Student: The target is human Sushi domain-containing protein 2 (SUSD2): RLASAFGDPHFVTFDGTNFTFNGRGEYVLLEAALTDLRVQARAQPGTMSNGTETRGTGLTAVAVQEGNSDVVEVRLANRTGGLEVLLNQEVLSFTEQSWMDLKGMFLSVAAGDRVSIMLASGAGLEVSVQGPFLSVSVLLPEKFLTHTHGLLGTLNNDPTDDFTLHSGRVLPPGTSPQELFLFGANWTVHNASSL

The starting nanobody is: EVQLVESGGGLVQPGGSLRLSCAASGFKFSKYAMSWVRQAPGKGLEWIGRIYSGGATQYNPSLKSLVTISRDNSKNTLYLQMNSLRAEDTATYYCAKGRYRITPSITMEYTFDYWGQGTTVTVSS

A model of the two together, with the target as the first chain:
Amino acid sequence: RLASAFGDPHFVTFDGTNFTFNGRGEYVLLEAALTDLRVQARAQPGTMSNGTETRGTGLTAVAVQEGNSDVVEVRLANRTGGLEVLLNQEVLSFTEQSWMDLKGMFLSVAAGDRVSIMLASGAGLEVSVQGPFLSVSVLLPEKFLTHTHGLLGTLNNDPTDDFTLHSGRVLPPGTSPQELFLFGANWTVHNASSL
Amino acid sequence: EVQLVESGGGLVQPGGSLRLSCAASGFKFSKYAMSWVRQAPGKGLEWIGRIYSGGATQYNPSLKSLVTISRDNSKNTLYLQMNSLRAEDTATYYCAKGRYRITPSITMEYTFDYWGQGTTVTVSS
């Protein structure tokens, strides 16, 4: 099942719910206890071609770890306009087409503008550049059914509980823009949980 | 043609230390995880550990205090440092190359595809 985050930032949950959350900070996109899978993203204003900031925010970095795997972060590169990959907080050097067998994951980089990660669980993460921001896609195998939380929602074929707070409380269908901001802010990453 | 050649085996006294080497050729060594496996006389294969492309290691919990795996990507060489050796560590030691493979249950596992000929370590008084 596929979920995505792109633009300013616009989210499509695993069950197909669409929403926009224009937060600034670090957020939990996905937590799945089944395999101890964690995906976090950083949202901030982008830089336009004339050097000024965008009015809204979008994703500028994403990080992933599953269990005791290596930790991979993918972020917008400051000087080149492509993507930069960090392995356990150290910048990797890639030539044009490259891949690596990492602990618990397979990492592939295409032309510096697309990064694909396959995790031992079969979960997949794909990151590319979209304007001043990242486009992030997450693919989960069926075994994750009923086991996901975060901004990308619960995977249970029922979109009515996609807005589940960290506490377990579910915001109702038809949630207002103000309530969606509370949902987004509820999944803020704090220092102790940061990847 | 993939080739893995182990060396450094021999006779060592109990309590001693030994460093094994594995020279690799015929593939892009730095991109792959590399493993050590051993086989004591008359026994099955026992996995020792693995070192991944980025340097992270994973060890058999029963051997973790006795071994250290390292690699030198500039020399295409894998190493196994063994300390405080005991008679039960007598075995043929193999290095192995593998790849990630997708399983029928749609998970990903690192599996072996090439093995060296092995180097024999004997721990004896």

Tutor: All structures and changes in binding here are computed predictions, and none has been checked by experiment.

Student: Numbering each chain sequentially, what does the swap Y100F in the binder's CDR3 do?

Tutor: Predicted binding is much weaker. Binder Tyr100 rests against target Asp101, Met105 and Phe106 and hydrogen-bonds to the backbone of Leu102 and Gly104. Phenylalanine keeps the ring but lacks the hydroxyl, and no reliable binding pose remains, suggesting that those bonds anchor the loop. The starting design stays as the template, the best so far, on which each step builds.

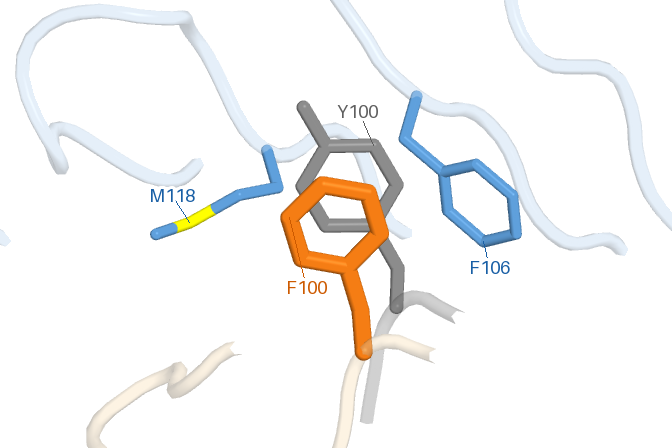
Y100F with target Phe106 and Met118, the old binder overlaid on the new pose; the old side chain is gray, the new one orange and the target blue. Throughout, dashed lines are the polar contacts of just the one model drawn; the discussion ignores those that don't recur across predictions.

Student: What about A33H in CDR1?

Tutor: It makes predicted binding far weaker. Binder Ala33 only grazes target Asp101, and with histidine the binder cannot be placed with confidence. There may be too little room for a ring. The template keeps alanine.

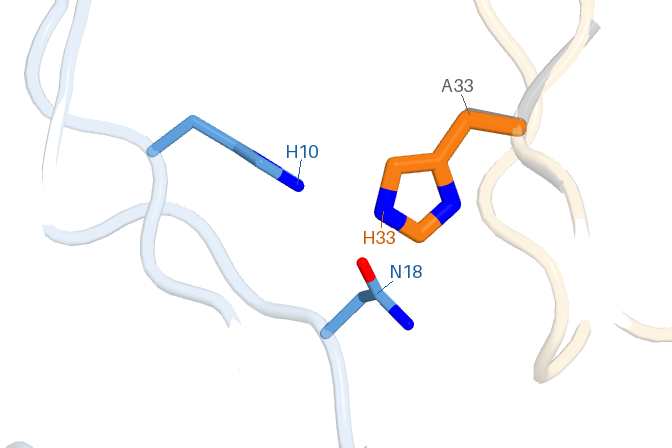
A33H in an overlay of the two binders, with target His10 and Asn18.

Student: How does Y100H fare?

Tutor: Predicted binding is weaker, so tyrosine stays. The binder adopts a different pose, in which His100 meets target Val91 and Ser93 and hydrogen-bonds to the Val91 backbone. Histidine is aromatic and polar, but probably too short to reproduce tyrosine's bonds at the original site.

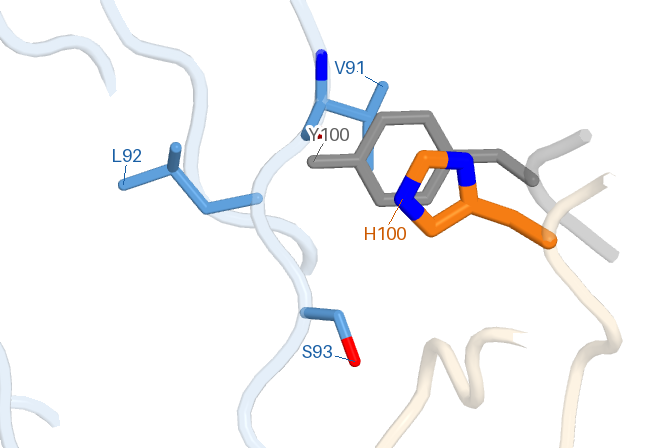
Y100H in an overlay, with target Val91, Leu92 and Ser93.

Student: And arginine at both positions, A33R/Y100R?

Tutor: Binding is predicted to be much weaker, and the template stands. Both original residues lie by target Asp101, so positive charge might seem suitable, yet no dependable pose emerges. Crowding at 33 and the loss of tyrosine could each contribute.

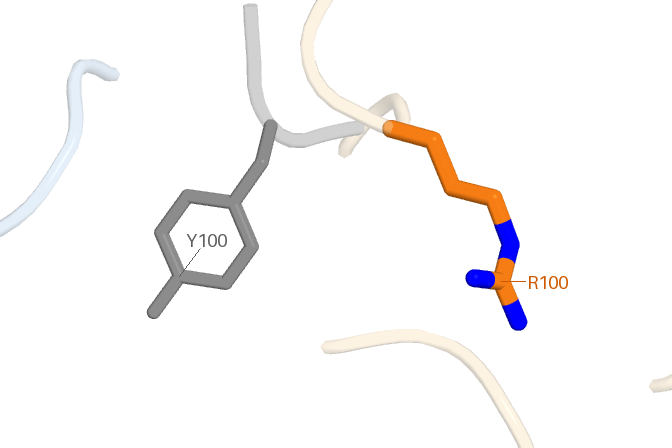
Y100R, with the old binder overlaid on the new pose.

Student: What happens with K31S/I106G, in CDR1 and CDR3?

Tutor: Predicted binding is stronger, and this becomes the template. Like the lysine, binder Ser31 lies against target Trp99 and pairs backbone to backbone with Asp101. It adds a hydrogen bond to the Trp99 backbone, so a short polar side chain seems to suit this strand. Binder Lys28 also gains contact with target Gln97 and a bond to the Glu96 backbone. Binder position 106 only brushes target Ser121 and Gly122, before and after. The contacts point toward Ser31, but the swaps come together, so neither can take the credit alone.

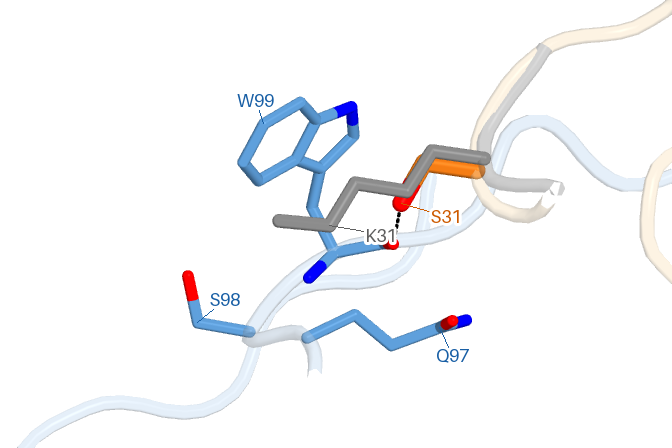
K31S with target Gln97, Ser98 and Trp99.

Student: Next door in CDR1, what does S30R do?

Tutor: It strengthens predicted binding. Binder Ser30 hydrogen-bonds to target Gln97, whereas Arg30 lies along Gln97 and forms a salt bridge with Glu96. A long, positive side chain reaching this acidic loop residue plausibly outweighs the lost bond and the loss of binder Lys28's contact with Gln97. Arg30 joins the template.

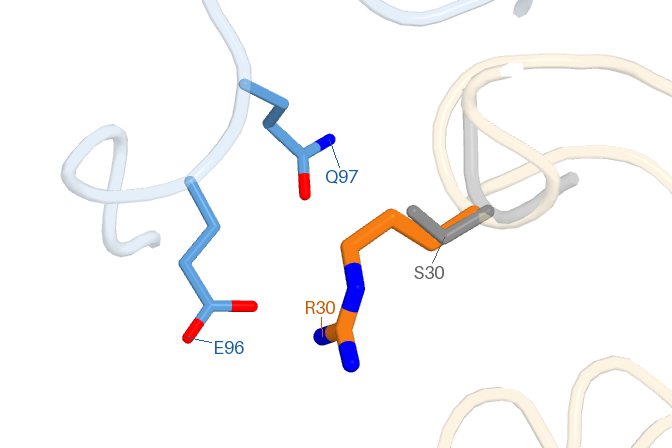
S30R with target Glu96 and Gln97.

Student: How does Y100S compare with that template?

Tutor: Predicted binding is far weaker, and the swap is dropped. No trustworthy pose is found. Serine has a hydroxyl, but presumably can neither carry it to the backbone of target Leu102 and Gly104 nor cover Met105 and Phe106 as the ring does.

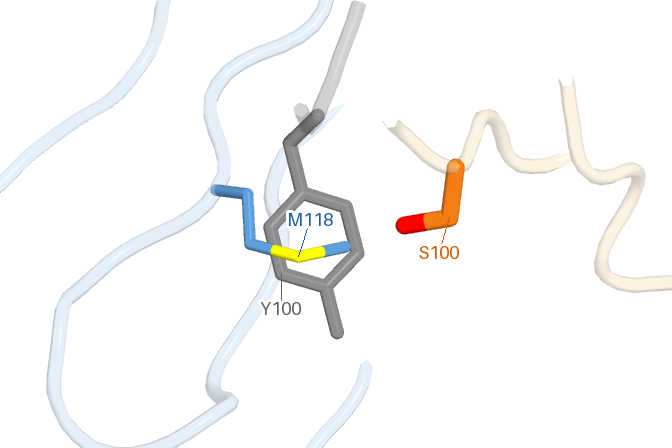
Y100S in an overlay, with target Met118.

Student: What about S53W/G106Q, in CDR2 and CDR3?

Tutor: This step gives much weaker predicted binding, so neither swap is kept. Binder Ser53 sits against target Met100 and Asp101. Trp53 retains its backbone bond to Asp101 and touches Leu87, Leu92, Met100 and Leu102, while binder Gln106 stays at the fringe. The added hydrophobic contact looks attractive, but CDR1's contacts change: Arg30 leaves target Gln97 and Ser31 leaves target Trp99, although Ser31 now bonds to Gln97 and binder Lys28 forms a salt bridge with target Glu96. The bulky tryptophan may be pushing CDR1 out of place.

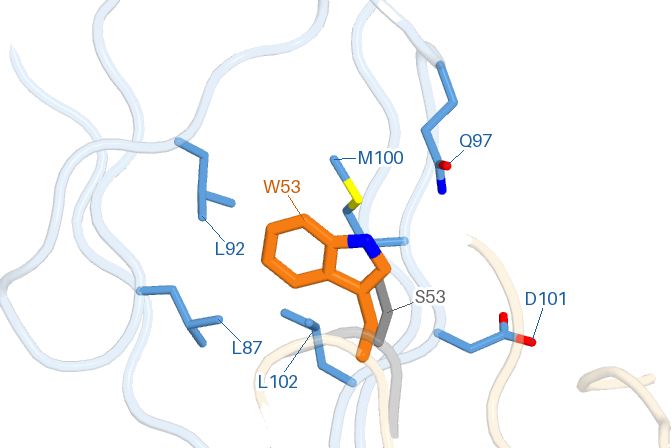
S53W with target Leu87, Leu92, Gln97, Met100, Asp101 and Leu102.

Student: And K28N/A56K, in CDR1 and CDR2?

Tutor: Predicted binding is about the same, and the template is unchanged. Binder Lys28 only skims target Trp99, while Asn28 bonds to the Glu96 backbone. Binder Lys56 keeps alanine's contact with target Lys103 and adds a salt bridge to Asp70 and a bond to the Ser69 backbone. The contacts don't explain why these additions bring no gain.

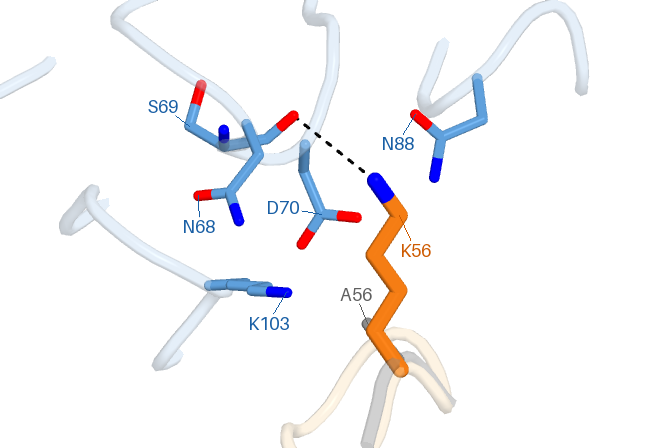
A56K with target Asn68, Ser69, Asp70, Asn88 and Lys103.

Student: What comes of A33K/A56N?

Tutor: Much weaker predicted binding, so both alanines stay. They lie by target Asp101 and Lys103 respectively, but the variant's pose is too uncertain to assign new contacts. Crowding at binder position 33 would fit the A33H result, though Asn56 may also contribute.

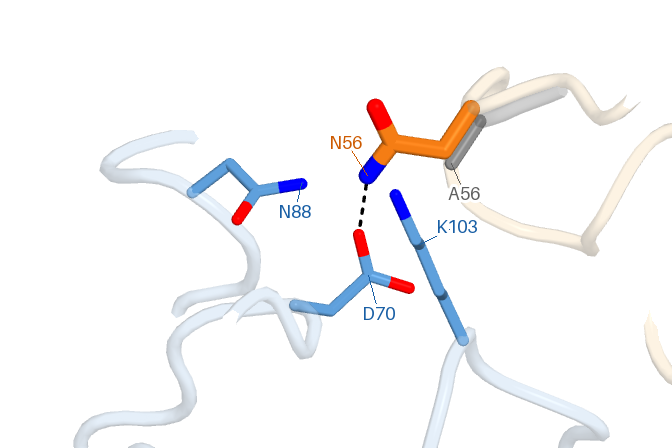
A56N with target Asp70, Asn88 and Lys103.

Student: How about A56S/Q58E, both in CDR2?

Tutor: Binding is predicted to be stronger, and both swaps enter the template. Binder Ser56 still touches target Lys103 and adds a hydrogen bond to Asp70. Binder Gln58 has no consistent partner, whereas Glu58 settles against Lys103. Opposite charges probably help there, although no salt bridge is modeled. This step doesn't separate the two contributions.

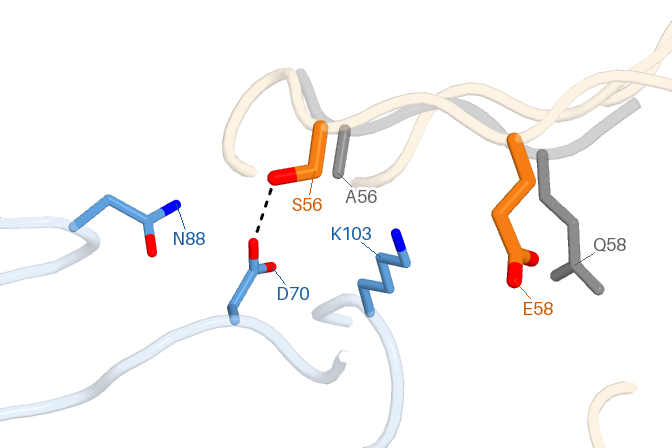
A56S/Q58E with target Asp70, Asn88 and Lys103.

Student: What does S31I/E58Q do?

Tutor: It weakens predicted binding, and the template holds. Binder Ile31 contacts target Gln97 and Trp99 and keeps the backbone pairing with Asp101, but has no hydroxyl for the Trp99 backbone. Binder Gln58 lets go of target Lys103. Binder Arg30 and Tyr32 also lose packing against the target, while binder Tyr100 gains a bond to the target's Met105 backbone and binder Ile102 meets target Met118. Either swap, or both, could be responsible.

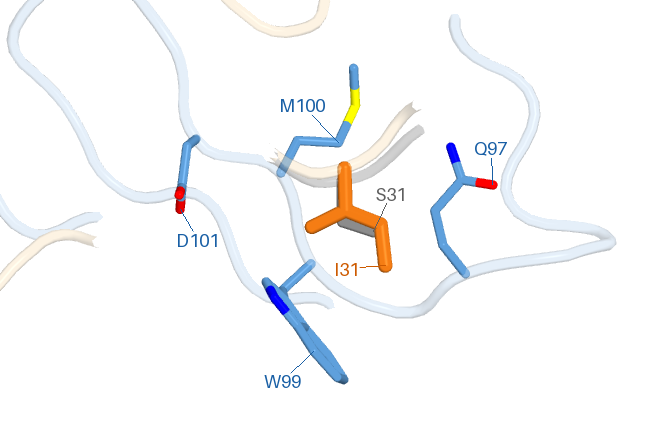
S31I with target Gln97, Trp99, Met100 and Asp101.

Student: And G106Q by itself?

Tutor: Predicted binding is essentially unchanged, so the template keeps glycine. Either residue makes only glancing contact with target Ser121 and Gly122, and a new bond from the backbone of binder Ala33 to target Asp101 brings no evident benefit. This suggests that tryptophan is the trouble in S53W/G106Q, although the templates differ a little.

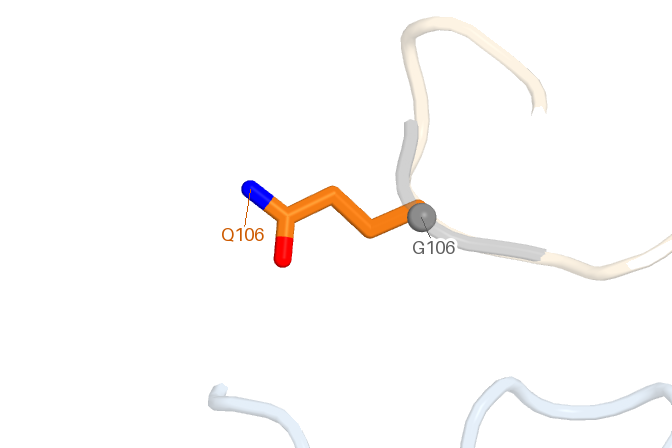
G106Q in close-up.

Student: What is the effect of Y52E in CDR2?

Tutor: Far weaker binding is predicted, and tyrosine stays. Binder Tyr52 lies across target Asp101, Leu102 and Lys103, and with glutamate no convincing pose survives. Losing the ring's broad surface and bringing a negative charge near Asp101 probably outweigh any attraction to Lys103.

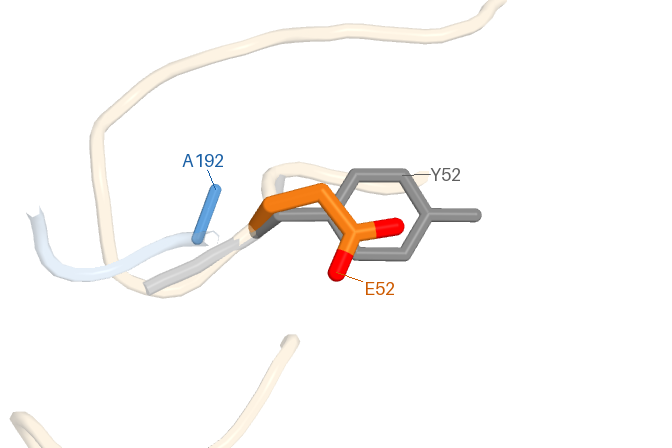
Y52E in an overlay, with target Ala192.

Student: Which design is best overall?

Tutor: The one carrying S30R/K31S/A56S/Q58E/I106G. Its predicted binding is much stronger than the starting design's, and its interface is modeled with confidence. Its sequence is: EVQLVESGGGLVQPGGSLRLSCAASGFKFRSYAMSWVRQAPGKGLEWIGRIYSGGSTEYNPSLKSLVTISRDNSKNTLYLQMNSLRAEDTATYYCAKGRYRITPSGTMEYTFDYWGQGTTVTVSS

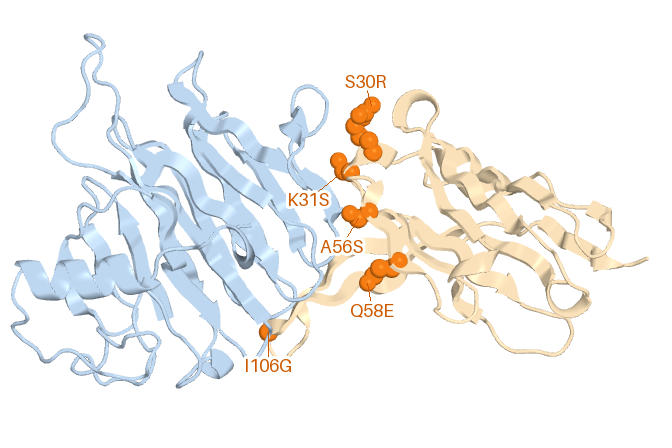
The whole final complex, with the target pale blue, the binder pale orange and the side chains that differ from the start as orange spheres.

Student: So what does this target want from a binder?

Tutor: The predictions favor a binder that follows the target from Trp99 to Phe106, with the backbones of binder positions 31 and 53 hydrogen-bonded to that of target Asp101. Tyrosines at binder positions 52 and 100 appear central, and position 100 seems to need both the ring and the hydroxyl. Binder Met108 covers the hydrophobic patch around target Met105, Phe106 and Met118, while binder Tyr32, Thr107 and Tyr110 meet target Trp99, Ser121 and Asp101 respectively, though no swap tests these four.

Around that core, the predictions favor polar side chains matched to their neighbors: arginine at 30 for target Glu96, serine at 31 for the Trp99 backbone, serine at 56 for Asp70 and glutamate at 58 beside Lys103. Of these, only Arg30 is tested alone. Position 106 accepts glycine or glutamine.

They argue against replacing Tyr100, putting an acid at 52, or adding bulk at 33 and probably at 53. Extra contacts alone do not ensure stronger predicted binding, especially when existing ones are lost along the way.